The target is a DUF1376 domain-containing protein from Acidithiobacillus.

Target sequence: MIPIEPYLTELSAIDPPIPLGTDLRCERWFNLDIVSLQNSEFIHTANPAEFMAGFLLWTRSFHQVPADSLPNNEAILSKLAGGYNYQSASWKKIRTMALHGWALCSDNRLYHPMVTDAILEILHPTGKRGRK

Starting minibinder sequence: GEKLFRAEFDVGPGPGEAILRLEPPRARRPRDRRRAYELMAAAVLLAVAYYRKRRAGAPEAELEEIRRLFRRVIDGELEEAEEYLARQ

Structure prediction before any mutation:
């Protein structure tokens, strides 16, 4: 797995999977698909610190605008992942797994398929689940 | 007494559906927010463990242990769940 260097100038042609301006900060609940998570490389590979950092990035991306997105800035990412200093050994040790699955899109922000799926269900419910 | 986060785990009858609903924490104090995220992470890992073991046909007693730990986590009790997860 190749680590992401989010503040580097590498361009992406991939369209963001979430409409720009999507704002879910008033939404209180999101659904996490446990089947998809169980089938992921991430859940089988991450140690506890790596899982925690990745999980924090997932949940904090929910409150970004657009929802799902994280800034392409390692200093900010390390802070969102658990208050790390991006130059520290502790961050460098875990950052590859913490950023696992995040993809750079053409708006220069990072998106994650687990979070994308959860948000698309909010925007376009399939009707599979009762809601409370 | 106040709960730091909320979660509901809904597991369908078949192997293809298991959804954990999570409510992000609204606590303002950094210690409470960190604790809430720790509890949420444990809840996710317990849900994954539950789904995996149920699909593998684990005895009901093993599934019930995970359900008990999940309730403990929802009530803000993390240590027993962490010990369990470390053995997985």

Every structure and effect described here comes from a computer model's prediction of the interface, not from measurement.

## Candidate 1: Ala18Phe + Glu23Arg + Val44Leu

On the binder's second strand, Ala18 touches target Ile34 and Glu23 forms a salt bridge with target Arg28. Val44, in the first helix, rests against target Leu32, Phe51 and Phe55. Together the mutations are expected to hurt, and the starting design remains the running best. Phe18 and Leu44 extend to target Val35 and Leu37, respectively, but Arg23 loses the salt bridge. Either the charge reversal or the added bulk could be responsible.

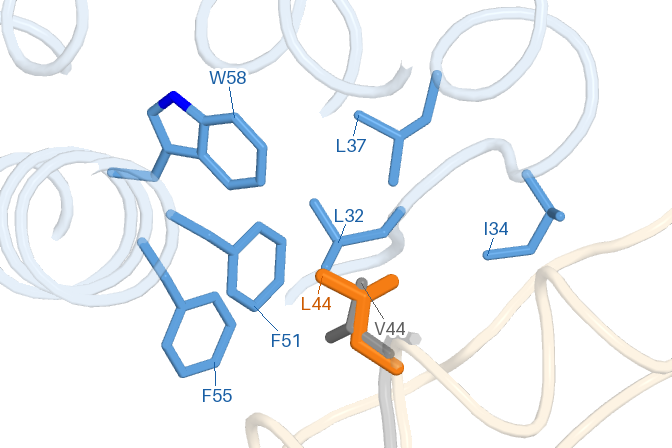
Val44Leu among target Leu32, Leu37, Phe51 and Phe55, with the old side chain gray, the new one orange and target residues blue. Throughout, dashed lines are the polar contacts of just the one model drawn; only those that persist from model to model count as bonds in the text.

## Candidate 2: Ala7Glu + Glu38Leu + Arg52Glu

Ala7, on the binder's first strand, grazes target Trp29. In the first helix, Glu38 contacts target Met52 and Arg52 hydrogen-bonds to target Gln38. The result is a large predicted loss, and the set is dropped. The model cannot place this binder reliably, so there are no new contacts from which to identify a cause.

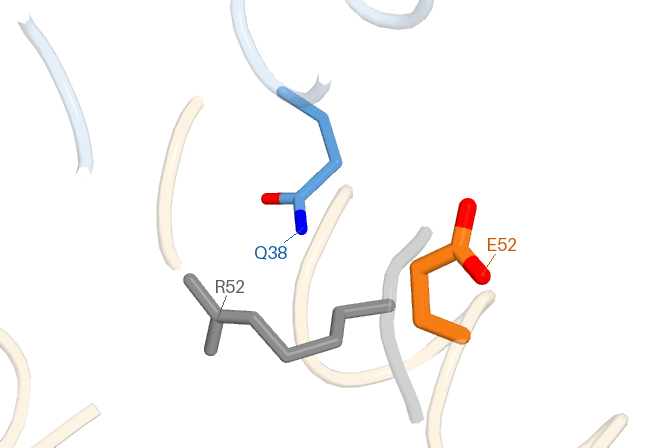
Arg52Glu near target Gln38, with the variant laid onto the earlier pose.

## Candidate 3: Asp10Pro + Glu23Leu + Ala41Leu

The binder's strand residues Asp10 and Glu23 form salt bridges with target Arg129 and Arg28, while helical Ala41 sits against target Phe51, Met52 and Phe55. The predicted effect is strongly negative, so none of the mutations is kept. Both salt bridges disappear, and Leu41 no longer touches Phe55. Proline also lacks the backbone NH used in strand pairing, which adds another possible cause.

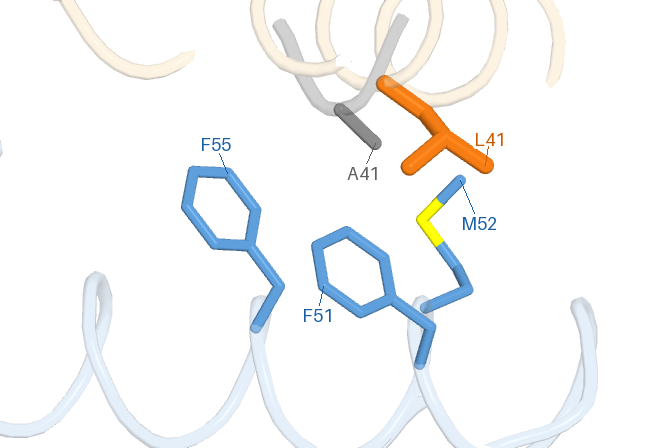
Ala41Leu beside target Phe51, Met52 and Phe55.

## Candidate 4: Phe9Tyr

Phe9, on the binder's first strand, lies against target Ile34. Adding a hydroxyl to its ring is expected to help, and this candidate becomes the running best. Tyr9 keeps the same partner, so the contacts do not explain the gain. Tyrosine may suit a partly exposed position, offering a ring to the isoleucine and a polar tip to water.

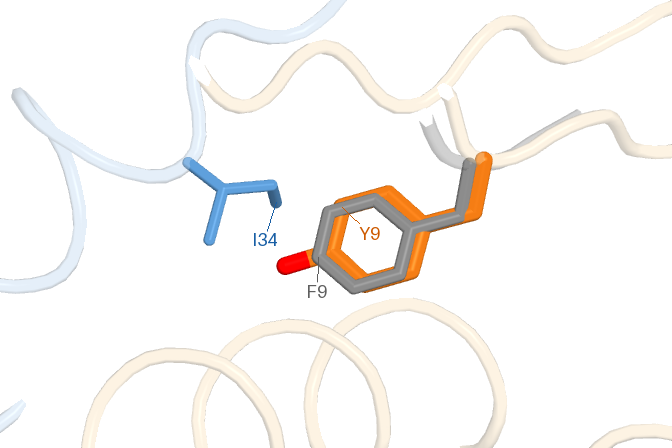
Phe9Tyr next to target Ile34.

## Candidate 5: Glu2Arg

Glu2, near the binder's N-terminus, has no lasting contact with the target. Reversing its charge has essentially no predicted effect, and glutamate stays. Arg2 finds no partner either, which suggests that charge matters little here.

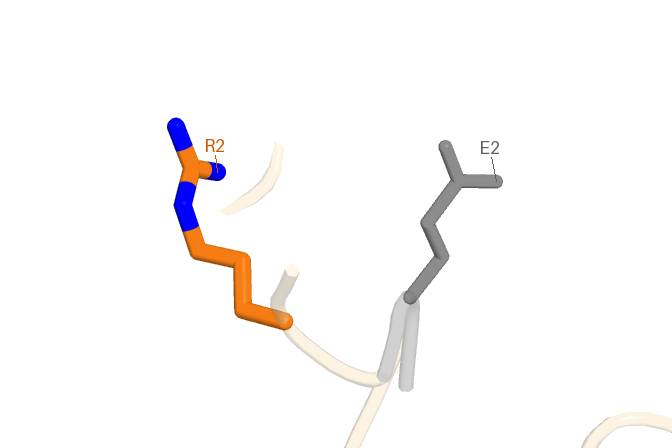
Glu2Arg, with no target residue close enough to be drawn.

## Candidate 6: Ala41Leu

This candidate enlarges only the binder's Ala41, which faces target Phe51, Met52 and Phe55. It brings a predicted loss and is set aside. As in candidate 3, Leu41 keeps Phe51 and Met52 but loses Phe55. A bigger hydrophobic side chain helps only where there is room for it, and the helix probably lies too close to the target here to fit leucine.

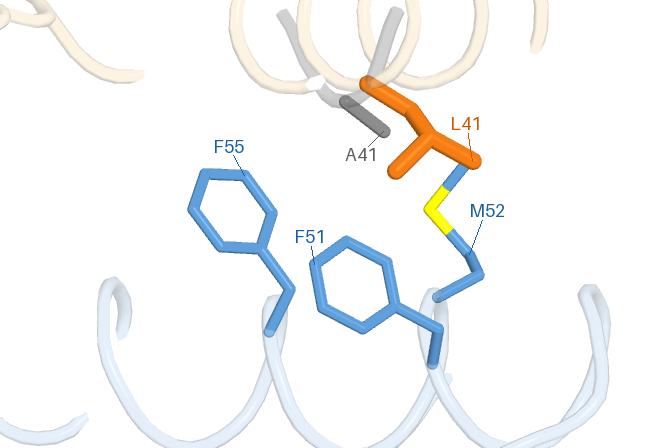
Ala41Leu against target Phe51, Met52 and Phe55.

## Candidate 7: Glu23Ser

Glu23, on the binder's second strand, contacts target Trp29 and pairs with the charge of target Arg28. Serine is expected to hurt considerably, and the running best stands. The binder shifts, and the backbone of Ser23 hydrogen-bonds to target Leu32, previously the partner of binder Leu20. In the helix, Val44 loses target Leu32 and Val48 loses target Gln38. Glutamate may therefore help keep the paired strands in register, in keeping with the losses in both combinations that replace it.

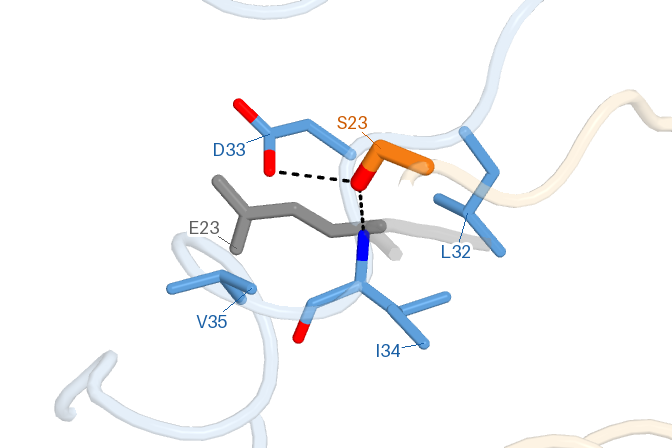
Glu23Ser near target Leu32, Asp33, Ile34 and Val35, with the old binder laid onto the new pose.

## Candidate 8: Ala18Glu + Tyr37Phe + Tyr51Phe

The binder's Ala18 touches target Ile34 and shares a backbone hydrogen bond with it. Along the first helix, Tyr37 meets target Leu56, and Tyr51 meets target Ile34, Val35 and Gln38. A large predicted loss rules out this combination. Both phenylalanines retain their partners, while Glu18 keeps the backbone bond but packs against Val35 in place of Ile34. A charge beside these nonpolar residues may be costly, although the missing hydroxyls could also contribute.

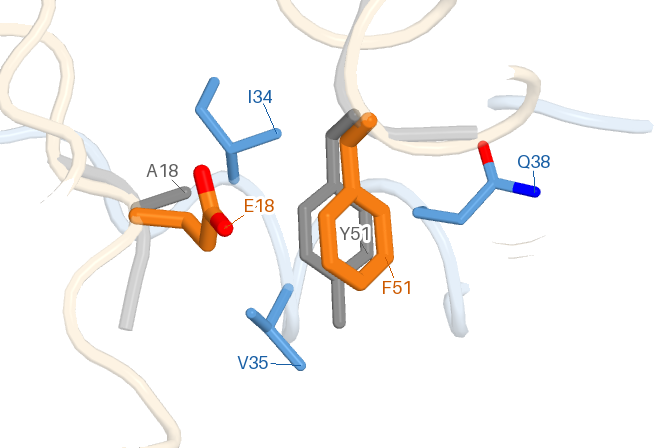
Ala18Glu and Tyr51Phe around target Ile34, Val35 and Gln38.

## Candidate 9: Tyr9Trp + Arg21Gln + Arg34Met

The binder's Tyr9 contacts target Ile34. Arg21, on the second strand, touches target Trp29 and Arg131 and hydrogen-bonds to target Asn31, whereas helical Arg34 has no regular partner. The predicted effect is markedly negative, and the candidate is discarded. Gln21 retains Trp29 and the hydrogen bond, and Met34 reaches target Leu56 and Gly82. However, Trp9 and binder Ala18 both lose their side-chain contact with Ile34. The larger ring may fit poorly there, though its effect is not isolated.

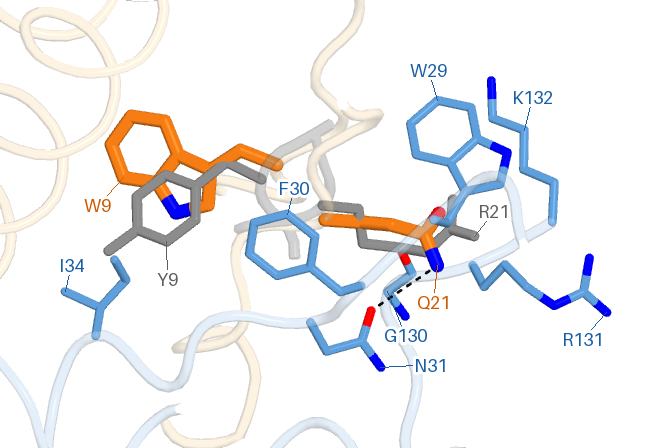
Arg21Gln and Tyr9Trp with target Trp29, Asn31, Ile34 and Arg131.

## Candidate 10: Arg21Lys

Here the binder's Arg21 changes alone, at its site beside target Trp29, Asn31 and Arg131. The predicted effect is neutral, and arginine is retained. Lys21 still lies on Trp29 but loses the other contacts, so the hydrogen bond to Asn31 appears dispensable.

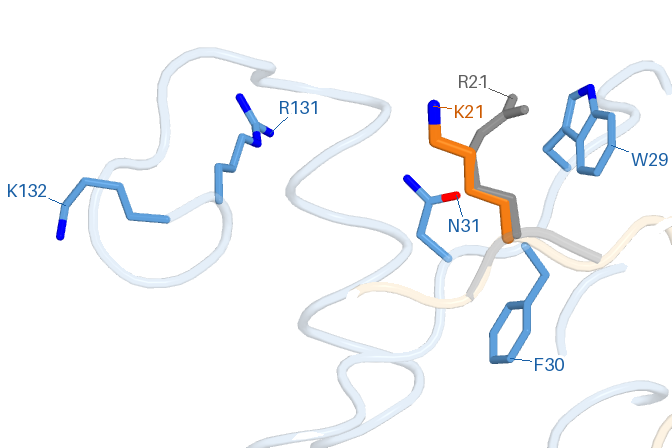
Arg21Lys near target Trp29, Asn31 and Arg131.

## Candidate 11: Ala7Pro + Glu38Pro + Leu45Ile

The binder's Ala7 only brushes target Trp29, while helical Glu38 and Leu45 touch target Met52 and Phe51, respectively. These mutations are expected to hurt badly and are not adopted. No dependable binding pose emerges. Prolines within a strand and a helix can disrupt backbone hydrogen bonding, so damage to the binder's fold is plausible but unconfirmed.

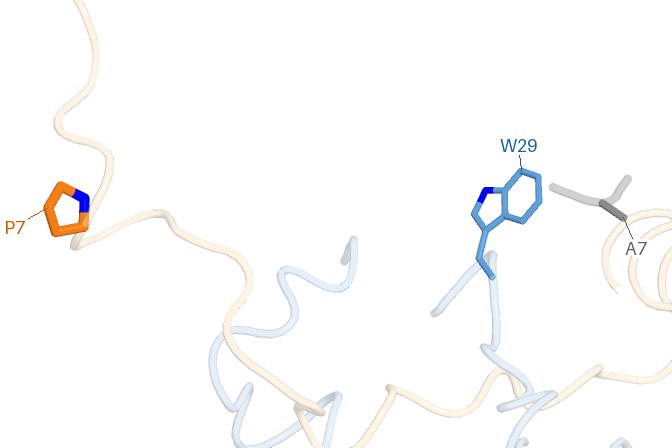
Ala7Pro near target Trp29, with the variant laid onto the earlier pose.

## Candidate 12: Tyr37Gln

Tyr37, in the binder's first helix, leans on target Leu56. Glutamine yields neither a predicted gain nor a loss, and tyrosine remains. Gln37 touches the same leucine, suggesting that this contact does not require an aromatic ring.

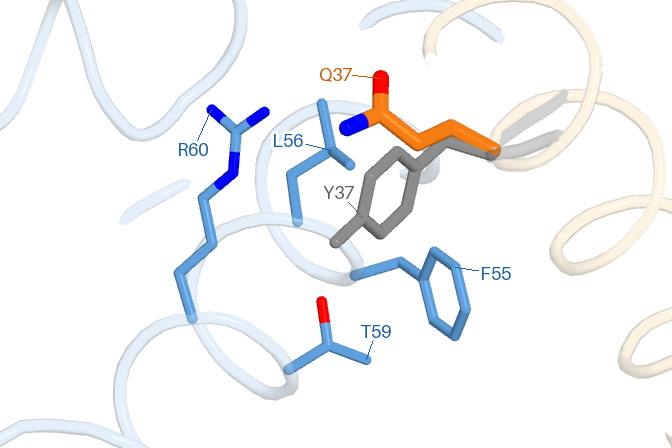
Tyr37Gln among target Phe55, Leu56, Thr59 and Arg60.

## Candidate 13: Pro24Phe

Pro24 follows the binder's second strand and touches target Phe30 and His63. The predicted effect of phenylalanine is positive, and it joins Tyr9 in the new running best. Phe24 additionally reaches target Glu27, Arg28, Thr59 and Phe62, and its backbone hydrogen-bonds to Arg28, although binder Glu23 stops packing against that arginine. The gain could come from the ring's wider contacts or from removing proline, which restricts the backbone and cannot donate a hydrogen bond.

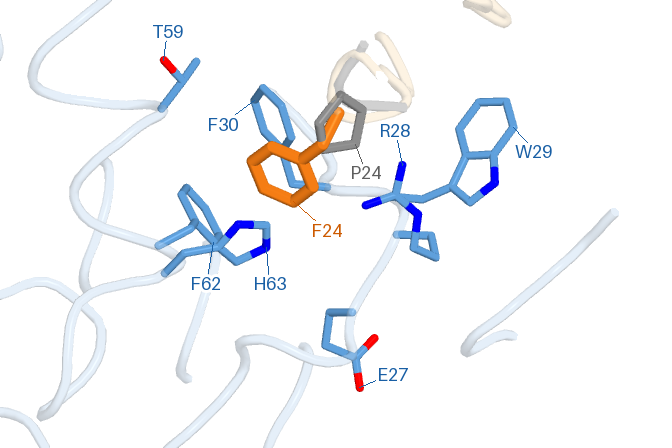
Pro24Phe with target Arg28, Phe30, Thr59, Phe62 and His63.

## Candidate 14: Phe24Gly

This mutation removes the binder's Phe24 side chain, which lies against target residues including Phe30, Phe62 and His63. The predicted interface is about as good as before, and Phe24 stays in the running best. Gly24 makes only a faint contact with target Arg28, while binder Glu8 and Arg21 regain contacts with target Trp29 and Asn31. Since glycine serves about equally well, the preceding gain may owe more to removing proline than to adding a ring.

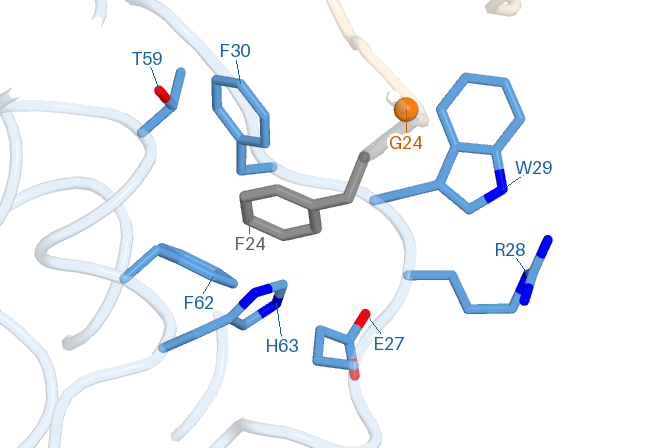
Phe24Gly with target Arg28, Phe30, Thr59, Phe62 and His63.

## Candidate 15: Ala41Gly

In the running best, the binder's Ala41 contacts target Phe51 and Phe55. Removing its methyl group is expected neither to help nor to hurt, so alanine is kept. Gly41 only skims these residues and target Met52. Taken with the leucine result, this suggests that staying small matters more here than making contact.

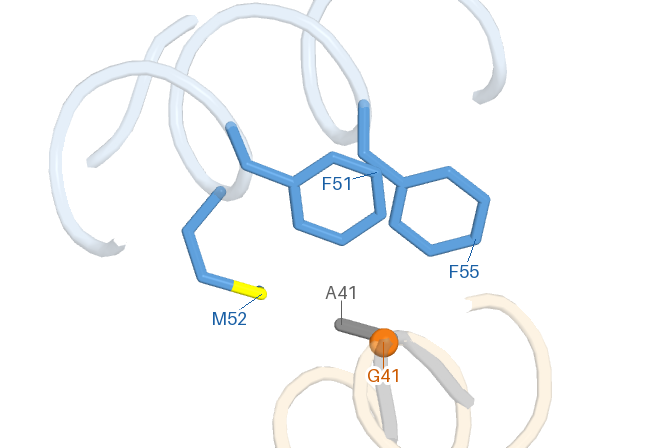
Ala41Gly facing target Phe51, Met52 and Phe55.

## Candidate 16: Arg72Leu

Arg72, in the binder's second helix, does not consistently touch the target. The predicted effect of leucine is negligible, and the running best is unchanged. Leu72 also stays clear of the target, which probably explains the indifference.

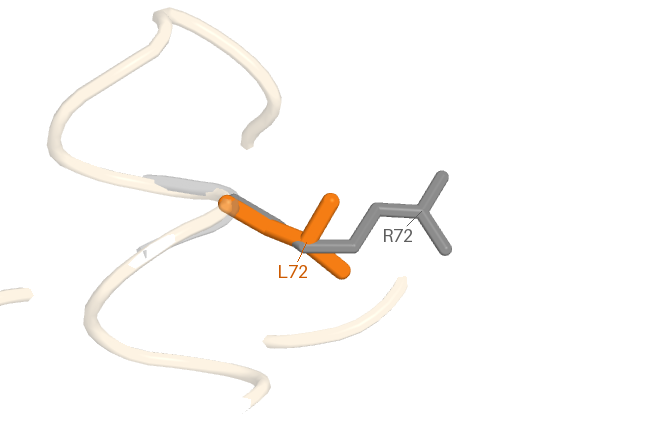
Arg72Leu, with no target residue near enough to be shown.

## Candidate 17: Tyr9Arg + Glu17Asp + Arg21Met

The binder's Tyr9 and Arg21 rest on target Ile34 and Trp29, respectively, and loop residue Glu17 lightly touches target Val35. The combination gives a predicted loss and is not carried forward. Met21 keeps Trp29 and Asp17 has no stable partner. Arg9 leaves Ile34 and lies near the like charge of target Arg129, and binder Ala18 also loses its packing on Ile34. Repulsion and poorer coverage of the isoleucine are plausible causes, the latter echoing candidate 9.

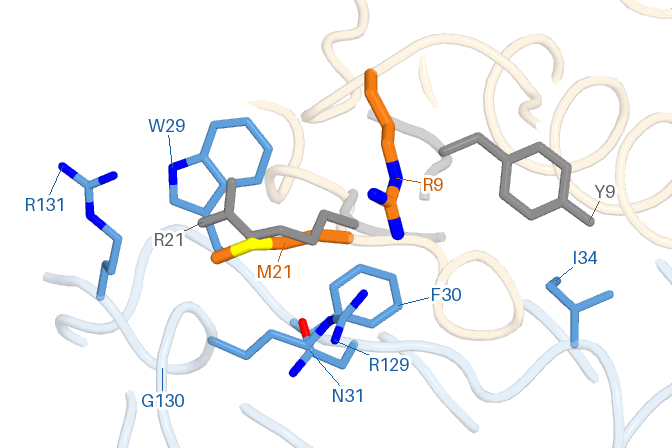
Arg21Met and Tyr9Arg with target Trp29, Asn31, Ile34 and Arg129.

## Candidate 18: Pro15Asp + Gly16Asp + Val44Thr

Pro15 and Gly16, in the loop between the binder's strands, graze target Val35, while Val44 contacts target Leu32, Phe51 and Phe55. The set is expected to help, and all three mutations enter the running best. The aspartates remain marginal to the interface, and Thr44, similar in shape to valine, keeps Leu32 and Phe51 but loses Phe55. Elsewhere, binder Arg21 hydrogen-bonds to target Asn31, Glu23 again packs against target Arg28, and the backbone of Pro25 hydrogen-bonds to that arginine. The strand may be seated better, but no single mutation can be credited.

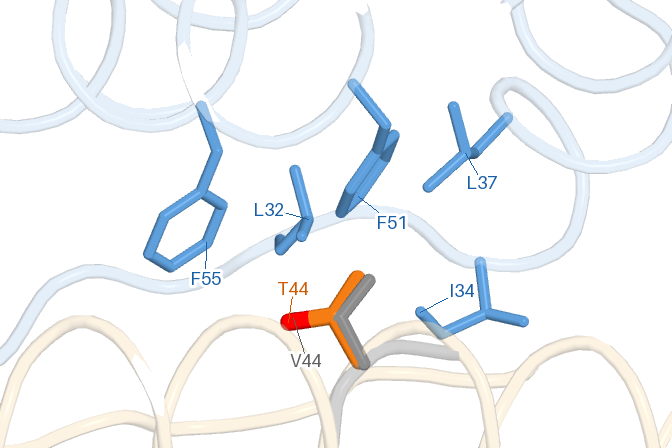
Val44Thr among target Leu32, Leu37, Phe51 and Phe55.

## Candidate 19: Arg21Glu + Phe24Ser + Arg52Gly

The binder's Arg21 contacts target Trp29 and Asn31, Phe24 spans target residues including Arg28, Phe30 and His63, and Arg52 touches target Gln38. The predicted loss is large, and the running best holds. The model finds no trustworthy pose, leaving the cause unresolved. Positions 21 and 24 have each tolerated another substitution, whereas both candidates that alter Arg52 lose their pose, a hint of its importance that no single mutation tests.

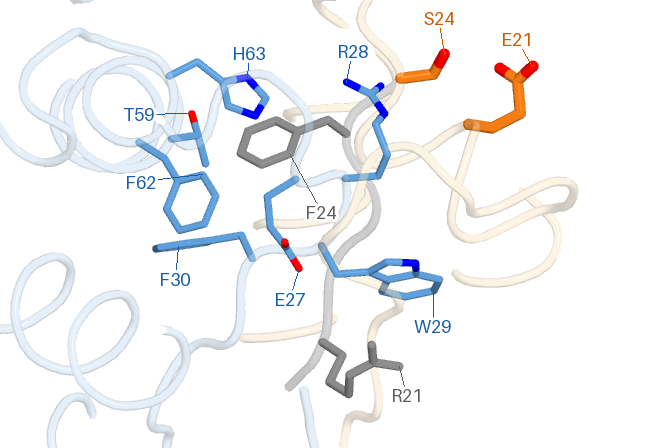
Phe24Ser near target Arg28, Phe30, Phe62 and His63, with the variant laid onto the earlier pose.

## What the predictions favor

The best design overall is candidate 18, carrying Phe9Tyr + Pro15Asp + Gly16Asp + Pro24Phe + Val44Thr. It represents a large predicted gain over the start, and its interface is modelled with confidence.

Final sequence: GEKLFRAEYDVGPGDDEAILRLEFPRARRPRDRRRAYELMAAATLLAVAYYRKRRAGAPEAELEEIRRLFRRVIDGELEEAEEYLARQ

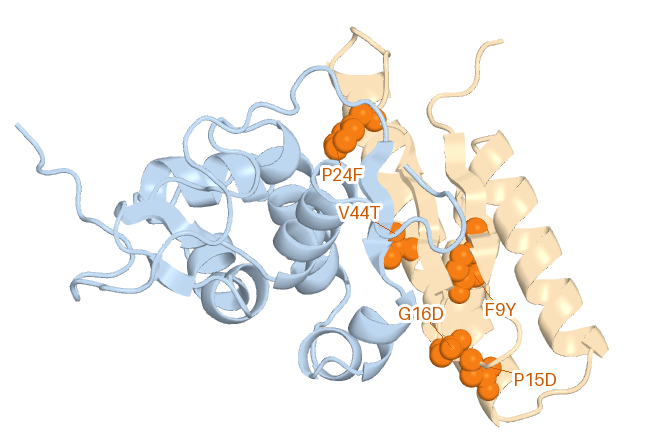
The whole final complex, with the target pale blue, the binder pale orange and the side chains that differ from the start as orange spheres.

The predictions favor a binder that pairs a strand with the target's backbone and lays a helix across the neighboring hydrophobic surface. Binder Ala18, Leu20, Leu22 and Phe24 make backbone hydrogen bonds to target Ile34, Leu32, Phe30 and Arg28, respectively. Glutamate is preferred at binder position 23, although its original salt bridge is absent from the final model. At position 24, phenylalanine and glycine do about equally well, and proline is best avoided.

Target Ile34 is covered by binder Tyr9, Ala18, Leu20, Ala47, Val48 and Tyr51, with tyrosine favored over phenylalanine at position 9. Target Phe51 and Phe55 are met by binder Met40, Ala41, Thr44 and Leu45. Position 41 needs a small side chain, and compact valine or threonine is accommodated at 44. Binder position 21 accepts lysine and position 37 glutamine, while the substitutions at 2 and 72 make little difference.

The clearest mutations to avoid are leucine at binder position 41 and serine at 23. On the weaker evidence of combined mutations, the predictions also discourage tryptophan or arginine at 9, a bulky or charged residue at 18, replacement of Arg52, and prolines within the first strand or the contacting helix.